# Nanobody mutants against a DUF523 domain-containing protein

The site on this target is a chemical patchwork. Positively and negatively charged side chains sit close together on exposed loops, with small greasy patches between them and stretches of bare backbone that can hydrogen-bond. A binder has to match each charge with its opposite, cover the greasy spots, and avoid burying a polar group without a partner.

The target is a DUF523 domain-containing protein from Bacteria, and the chain shown may be only one domain of it. The binder is a nanobody, a single antibody domain that makes contact mainly through three loops, CDR1 to CDR3. Everything below, structures and outcomes alike, is a structural model's prediction: plausible, but not tested in the lab.

Target sequence: MRILVSACLMGLCTRYDGGHCENEELISLGTRHTLIPVCPEQLGGLPTPRVPCERVGDAILSKDGTDHTAAFERGAAEAFKLYKISGCAAAVLKARSPSCGKGPIYDGSFTGKLTDRAGVFAQKLLDAGIQVYDEGEISQIKY

Starting binder sequence: EVQLVESGGGVVQPGGSLRLSCVASRIIFGSYDFAWYRQTPGNQRDWLATINDDGSTSYADSVKGRFTVSRDNAKNTVYLQMNSLRPEDTALYYCRDDKNGYWGQGTLVTVSS

In silico complex, binder last:
């Protein structure tokens, strides 16, 4: 099946700090499935590297209070378009991300505290009834 | 590889308390974040609480004020103290190493009269 994945989990340097979080279990899944990488924050026009953001109420803010909500929303819409056009059946998304986290995510205090919310893109998938996994749930994916 | 073993589950009456334990092996315990989840049949695992490597804690709204997560790095153990238990807390409870994505096998908690 086709699976939309957070690009950083495939080893692409798309994280906010310019790094990656390559996951070998996910990459090995690509021997049986077609993995389609996405970075919703880049699709929204944000650079790499970029300032880290957290969800604060209905907004996505950097620590200095700059509002990045529009970029996150654009990126989520474009990533959802890619999901549909590519005929994906599920997604594997990076945990805790303000775009990709299926929940919990950081609570907007920039202190490492978590809240029972989803990132902007992940929420869009969950609202559509789409199966979303994080990088620690790959073993739960069935044929 | 990390191995996580949960224990302390059992049958308890509504309003009762239980303390769950999760022992981690083959890991430097104080370097990672640990979380508790629970799962009812036919549903996804629900996040309950996290304790970070610096000792800070976070809770889902459904358990805030009733559940307390803590850690003992000398014993490589994470705890979940569950108070004021309700029938809807009946579930299979999992410990998770959030950094590496490893899960324990779970311990069953049943709240019934």
């Amino acid at each position: 099946m086709r699976i939309l994945v957070s690009a950083c989990l495939m080893g692409l340097c798309t994280r906010y700090d310019g790094g990656h979080c390559e996951n070998e279990e996910l990459i090995s899944l690509g021997t049986r499935h077609t993995l389609i990488p996405v970075c919703p924050e880049q699709l929204g026009g944000l650079p790499t590297p970029r300032v880290p953001c957290e969800r604060v109420g209905d907004a996505i803010l950097s620590k200095d209070g700059t509002d990045h909500t529009a970029a996150f929303e654009r990126g989520a819409a474009e990533a959802f378009k890619l999901y549909k056009i590519s005929g994906c059946a599920a997604a594997v998304l990076k945990a805790r991300s303000p775009s990709c986290g299926k929940g919990p995510i950081y609570d907007g205090s920039f202190t490492g505290k978590l809240t029972d919310r989803a990132g902007v893109f992940a929420q869009k998938l969950l609202d559509a009834g789409i199966q979303v996994y994080d990088e620690g749930e790959i073993s739960q994916i069935k044929y | 590889e990390v191995q996580l073993v949960e224990s302390g589950g059992g049958v308890v009456q509504p309003g009762g308390s239980l303390r769950l334990s999760c022992v981690a092996s083959r890991i430097i315990f104080g370097s990672y974040d640990f979380a508790w989840y629970r799962q009812t049949p036919g549903n996804q695992r629900d996040w309950l609480a996290t304790i970070n490597d610096d000792g800070s804690t976070s809770y889902a709204d459904s358990v805030k004020g009733r559940f307390t997560v803590s850690r003992d790095n000398a014993k490589n153990t994470v705890y979940l103290q569950m108070n004021s238990l309700r029938p809807e807390d009946t579930a299979l409870y999992y410990c998770r190493d959030d950094k590496n994505g490893y899960w324990g096998q779970g311990t069953l908690v049943t709240v019934s009269s």

Numbers count straight along each chain, not by an antibody scheme. The site includes the target's Arg96, Lys102 and Lys113 (positive), Asp116, Asp134 and Glu137 (negative), and Pro104, Leu114 and Val132 (greasy). Both chains have an Arg96, so the text always says whose it is. For the starting binder, the model finds no arrangement on the target that can be trusted, so its contacts can't be read.

## T50L

Position 50 is in the binder's CDR2. This mutation swaps a small polar threonine for a larger, greasy leucine. What Thr50 touches is unknown at this stage.

Next to the best design so far, the T50L mutant is predicted to bind the target about equally well. It is not carried forward. The mutant has no reliable pose either, so the contacts offer no explanation.

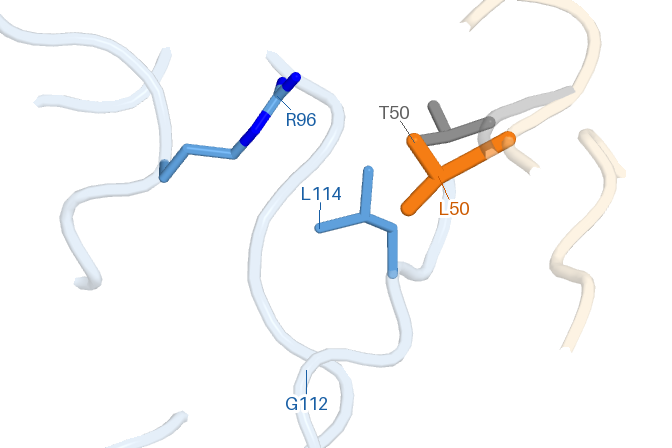
T50L on the binder, with the target's Arg96, Gly112 and Leu114 drawn. Dashes in these pictures mark polar contacts in a single prediction; the text goes by what most predictions agree on, which may be fewer bonds.

## N52Y

Also in CDR2, this mutation replaces a compact polar asparagine with a bulky aromatic tyrosine. The contacts of Asn52 can't be read yet.

It seems, from the prediction, that the N52Y mutant binds the target less strongly than the best design so far, which stays as it is. Tyr52 comes without a dependable pose, so the cause is open.

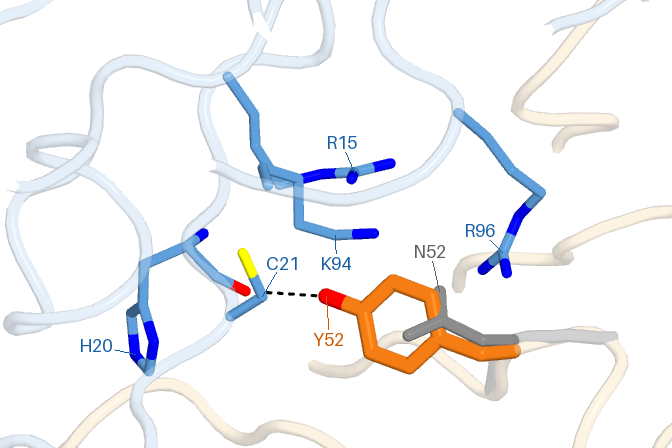
N52Y, with the old binder laid onto the new pose and the target's Arg15, His20, Cys21, Lys94 and Arg96 drawn.

## R96N

The binder's Arg96 is in CDR3. The mutation to asparagine removes a long, positively charged side chain and leaves a short, neutral one. The arginine's partners are still unknown.

With R96N made, the binder is now predicted to bind the target less readily, and the mutation is dropped. No trustworthy pose shows what is lost, though the change does remove a charge.

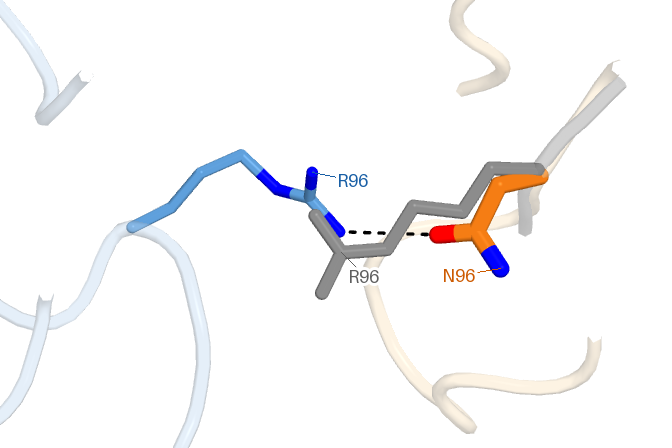
R96N on the binder, with the old binder laid onto the new pose and the target's Arg96 drawn.

## R96H

The same CDR3 position now receives histidine, a shorter ring that carries at most a partial positive charge. The starting arginine's contacts remain unreadable.

With R96H in place, the binder appears in the model to underperform the best design so far, which is kept. His96 has no reliable pose, so the contacts can't say why.

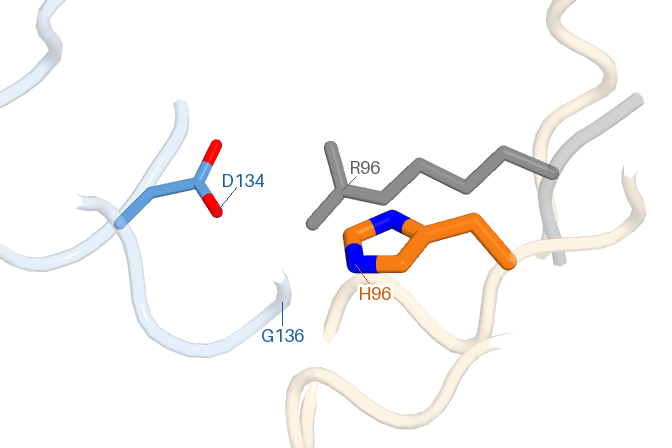
R96H on the binder, with the target's Asp134 and Gly136 drawn.

## I28N

Position 28 is in CDR1. The mutation exchanges a greasy isoleucine for a polar asparagine. Again, there is no dependable view of what Ile28 touches.

I'd call I28N a clear winner for predicted binding to the target: the gain is large, and the mutant becomes the best design so far. Asn28 itself holds no steady contact with the target, yet contacts elsewhere in the binder can now be read. The benefit is therefore probably indirect, and the contacts don't show how it arises.

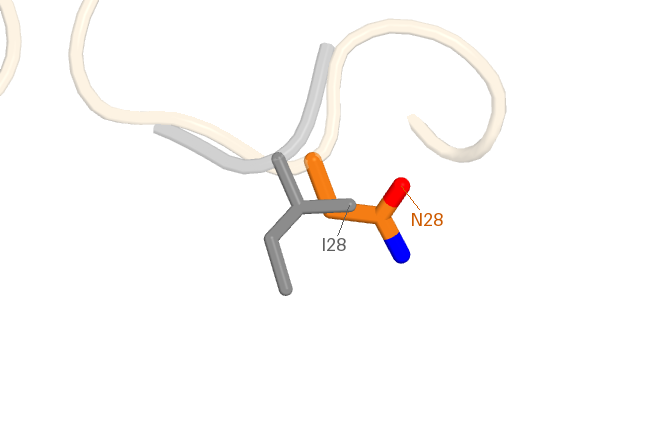
I28N on the binder, where no target residue is close enough to be drawn.

## T57D

Position 57 is in CDR2. Thr57 uses its backbone to hydrogen-bond to the target's Lys113. The mutation puts a negatively charged aspartate there.

Assessed with T57D, the binder is predicted to outperform the best design so far, and the mutation is kept. The backbone hydrogen bond remains, and Asp57 adds a salt bridge to Lys113. Opposite charges meeting is the likely reason for the gain.

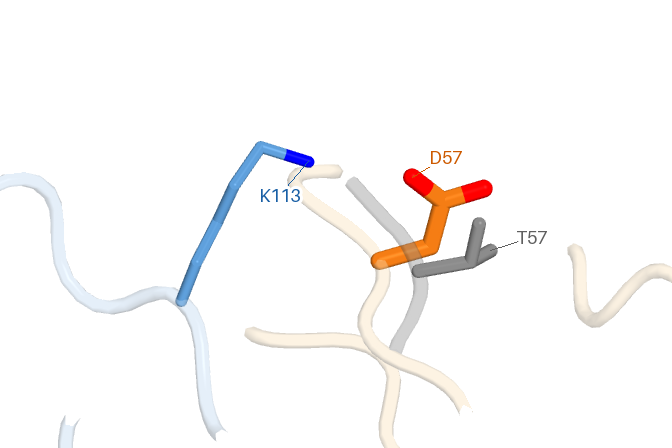
T57D on the binder, with the target's Lys113 drawn.

## T50V

Thr50 can now be seen resting against the target's Leu114. The mutation to valine keeps the size nearly the same but removes the hydroxyl.

Next to the best design so far, the T50V mutant is predicted to bind the target far worse, and it is set aside. The reliable pose disappears. The loss of polarity may matter, but Thr50 shows no hydrogen bond to the target, so the contacts don't settle it.

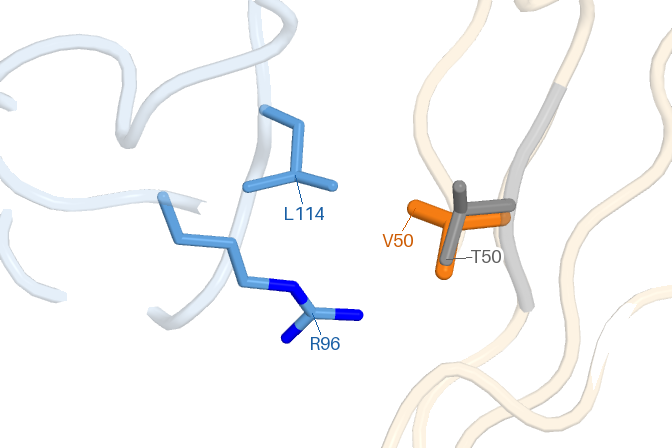
T50V on the binder, with the target's Arg96 and Leu114 drawn.

## T50F

At the same position, this mutation replaces the threonine that lies against Leu114 with a large aromatic phenylalanine.

It seems, on the model's reading, that the T50F mutant binds the target much less strongly than the best design so far, which is unchanged. Phe50 still covers Leu114, but two neighbors lose their contacts: the binder's Asp33 no longer pairs with the target's Arg96, and Asn52 no longer hydrogen-bonds to the backbone of Gly112. The extra bulk probably disturbs the surroundings.

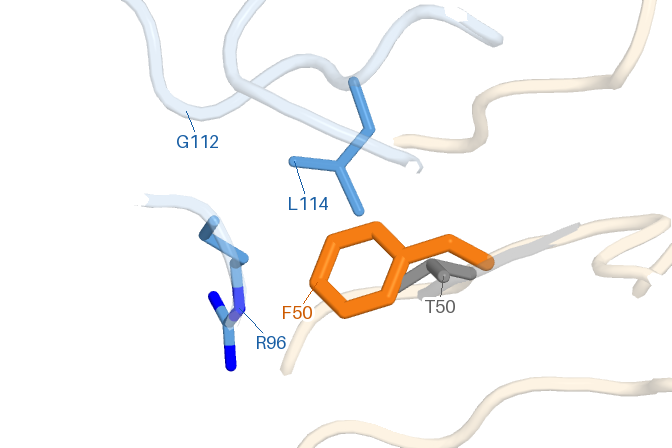
T50F on the binder, with the target's Arg96, Gly112 and Leu114 drawn.

## D98W

Asp98, in CDR3, forms a salt bridge with the target's Arg96. The mutation to tryptophan trades that charge for a wide aromatic surface.

With D98W made, the binder is now predicted to bind the target about as before, and the mutation is not adopted. Trp98 lies over the target's Arg96, Pro104 and Leu114, while Asp33 loses its own salt bridge to Arg96. The binder's Asp61 gains a backbone hydrogen bond to Asp116 but also brings a like charge near it. The new aromatic contact probably offsets the lost charge pairs.

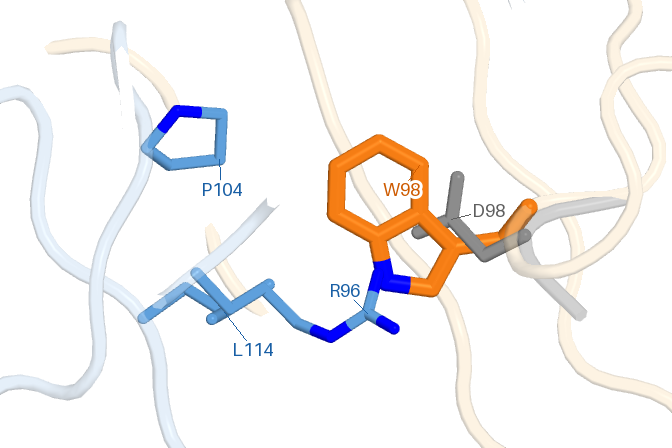
D98W on the binder, with the target's Arg96, Pro104 and Leu114 drawn.

## Y32I

Tyr32 is in CDR1 and has no lasting contact with the target. The mutation replaces this polar aromatic residue with a smaller, greasy isoleucine.

With Y32I in place, the binder appears in the model to outbind the best design so far, and it takes over that role. Ile32 makes no steady contact either, so any benefit is likely indirect and the contacts leave it unexplained.

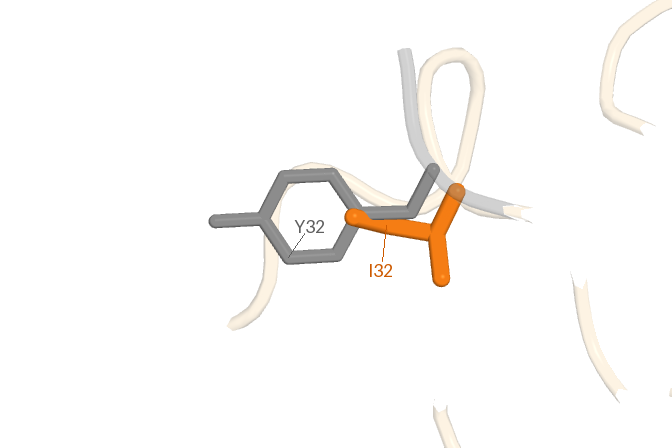
Y32I on the binder, where no target residue is close enough to be drawn.

## R96N, on the newer background

This mutation returns now that the contacts are visible. The binder's Arg96 forms a salt bridge with the target's Asp134, and asparagine would replace it with a neutral side chain.

I'd call R96N a heavy loser for predicted binding to the target, and it is left out. Asn96 holds no steady contact, and the binder's Gln44 also loses its hydrogen bond to the backbone of Val132. The missing positive charge opposite Asp134 is the likely cause.

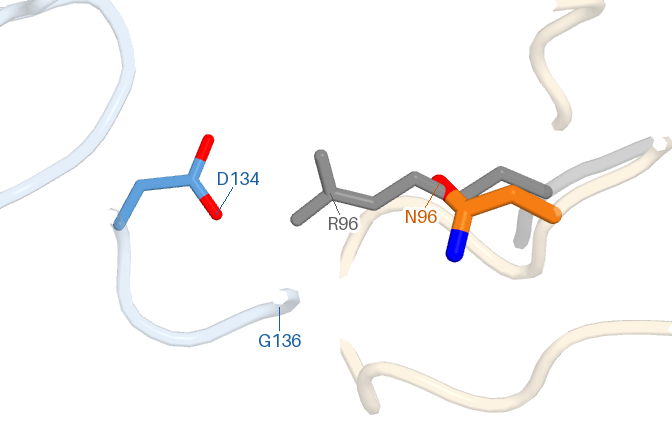
R96N on the newer background, with the target's Asp134 and Gly136 drawn.

## S58Y

Ser58, in CDR2, hydrogen-bonds to the backbone of the target's Leu114 and also rests against that residue. The mutation to tyrosine keeps a hydroxyl but adds a large ring.

Assessed with S58Y, the binder is predicted to underperform the best design so far by a wide margin, so the serine stays. No dependable pose remains. Tyrosine is probably too big for this spot.

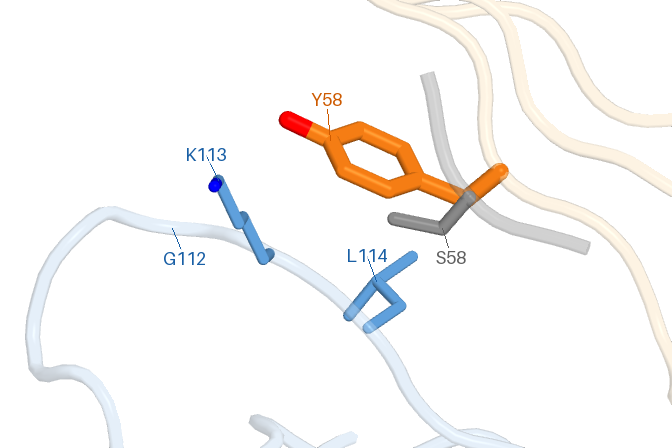
S58Y on the binder, with the target's Gly112, Lys113 and Leu114 drawn.

## D57Q

In the current model, Asp57 keeps its backbone hydrogen bond to the target's Lys113, but the salt bridge seen earlier is no longer listed. The mutation to glutamine removes the negative charge and keeps the polarity.

Next to the best design so far, the D57Q mutant is predicted to bind the target equally well, and the aspartate is retained. Gln57 makes only slight contact with Lys113. The charge may contribute little on this background.

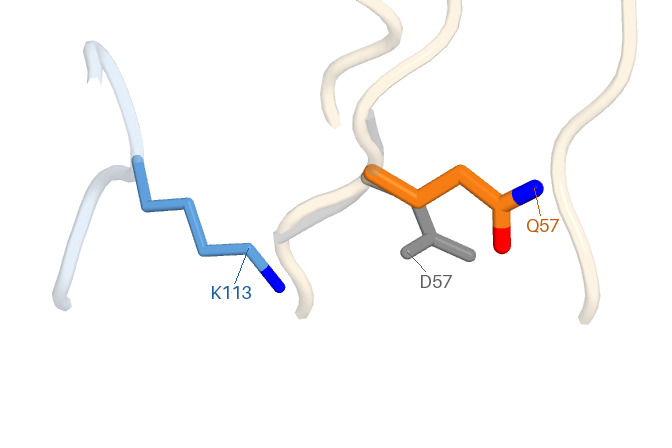
D57Q on the binder, with the target's Lys113 drawn.

## R96K

The binder's Arg96, paired with the target's Asp134, now becomes lysine, which keeps the positive charge on a different side chain.

It seems, as far as the model can tell, that the R96K mutant binds the target less strongly than the best design so far, which remains. Lys96 only grazes Asp134 and Gly136, although Gln44 gains a hydrogen bond to the target's Gln131. Positive charge alone is probably not enough here.

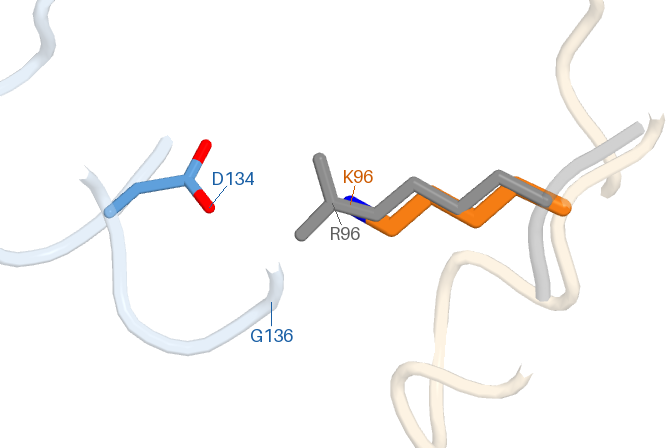
R96K on the binder, with the target's Asp134 and Gly136 drawn.

## D33E

Asp33, in CDR1, forms a salt bridge with the target's Arg96. The mutation to glutamate keeps the negative charge and lengthens the side chain.

With D33E made, the binder is now predicted to bind the target far less readily, and the aspartate stays. Glu33 still forms the salt bridge, so the contacts don't explain the drop. The added length may fit poorly.

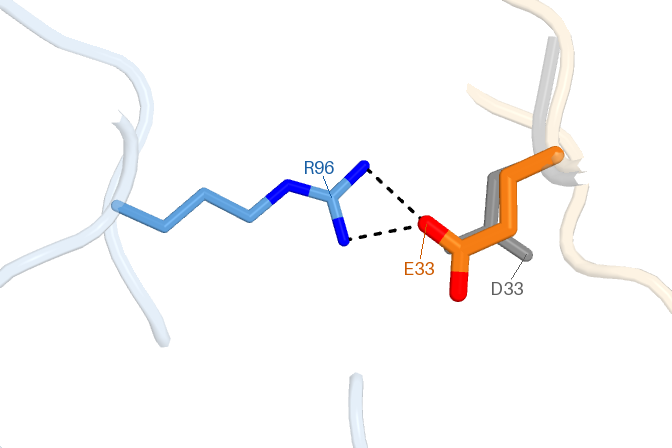
D33E on the binder, with the target's Arg96 drawn.

## D98P

Asp98 again pairs with the target's Arg96. The mutation to proline removes the charge and puts a rigid residue in the CDR3 loop.

With D98P in place, the binder appears in the model to fall far short of the best design so far, and the mutation is rejected. The trustworthy pose is gone. Proline offers neither the charge of aspartate nor the aromatic surface of tryptophan, which probably hurts.

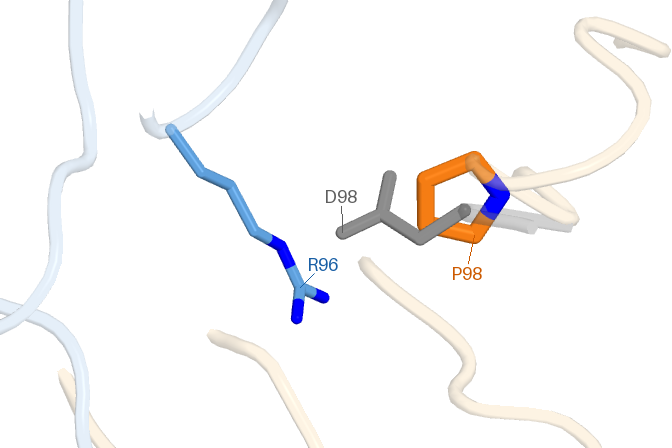
D98P, with the mutant laid onto the earlier design's pose and the target's Arg96 drawn.

## R96T

This mutation replaces the binder's Arg96, the partner of the target's Asp134, with threonine, which is short and uncharged.

I'd call R96T a severe loser for predicted binding to the target, and the arginine is kept. No reliable pose survives. As with asparagine, the likely problem is that nothing positive faces Asp134.

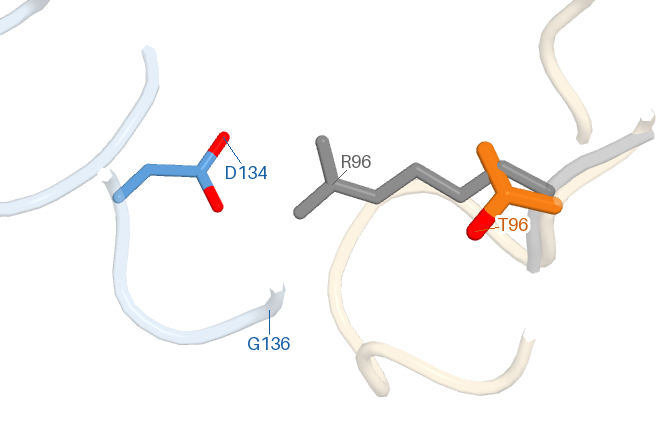
R96T, with the mutant laid onto the earlier design's pose and the target's Asp134 and Gly136 drawn.

## S58A

Ser58 hydrogen-bonds to the backbone of the target's Leu114 and rests against it. The mutation to alanine stays small but removes the hydroxyl.

Assessed with S58A, the binder is predicted to underperform the best design so far by a large margin, and the serine remains. The pose is no longer dependable. Losing the hydrogen bond is the likely reason.

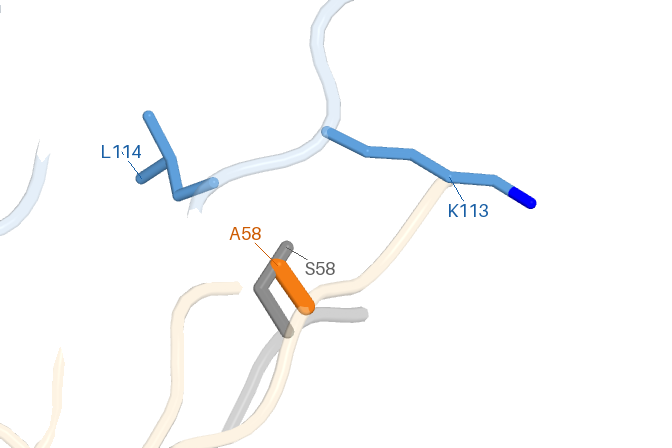
S58A on the binder, with the target's Lys113 and Leu114 drawn.

## The overall best design

The overall best design is the starting binder with I28N + T57D + Y32I, and it is predicted to bind far better than the start.

Final binder sequence: EVQLVESGGGVVQPGGSLRLSCVASRINFGSIDFAWYRQTPGNQRDWLATINDDGSDSYADSVKGRFTVSRDNAKNTVYLQMNSLRPEDTALYYCRDDKNGYWGQGTLVTVSS

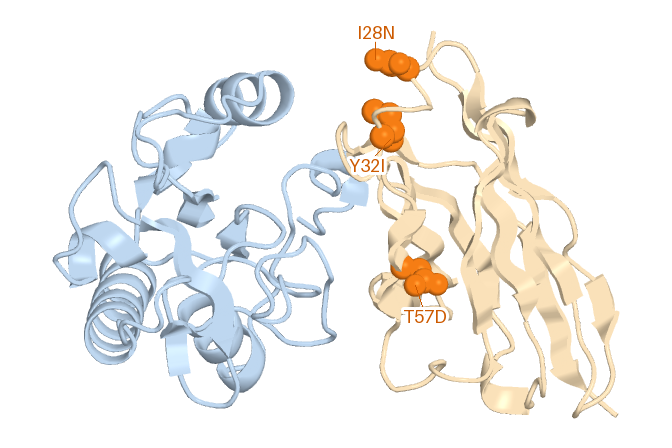
The whole final complex, with the target in pale blue, the binder in pale orange, and the side chains that differ from the start as orange spheres.

## What this target wants from a binder

The predictions favor charge pairs at both ends of the site. The binder's Asp33 and Asp98 face the target's Arg96, and the binder's Arg96 faces Asp134. Position 96 favors arginine: lysine, histidine, asparagine and threonine all rank lower. Position 33 favors aspartate over glutamate. Position 98 tolerates either aspartate or a broad aromatic, but not proline.

In CDR2, the predictions favor small hydroxyl side chains against Leu114. Ser58 loses badly to both tyrosine and alanine, so size and hydrogen bonding both seem to matter. Thr50 loses badly to valine and phenylalanine; leucine looks neutral there, but only on the start, where no pose can be trusted. Position 57 gains from aspartate at first, yet glutamine later does as well, so a charge facing Lys113 looks helpful rather than essential.

Framework residues join in too. Trp47 covers Pro104, Leu114, Thr115 and Asp116, while Gln44 and Trp103 hydrogen-bond to the backbones of Val132 and Gly136. None of these three is mutated here, so their importance is inferred from contacts alone.

Asn28 and Ile32 are reminders that a predicted gain can come from residues that hold no steady contact with the target. The predictions advise against neutralizing the binder's Arg96, enlarging position 58, or judging a mutation only by whether its main contact survives.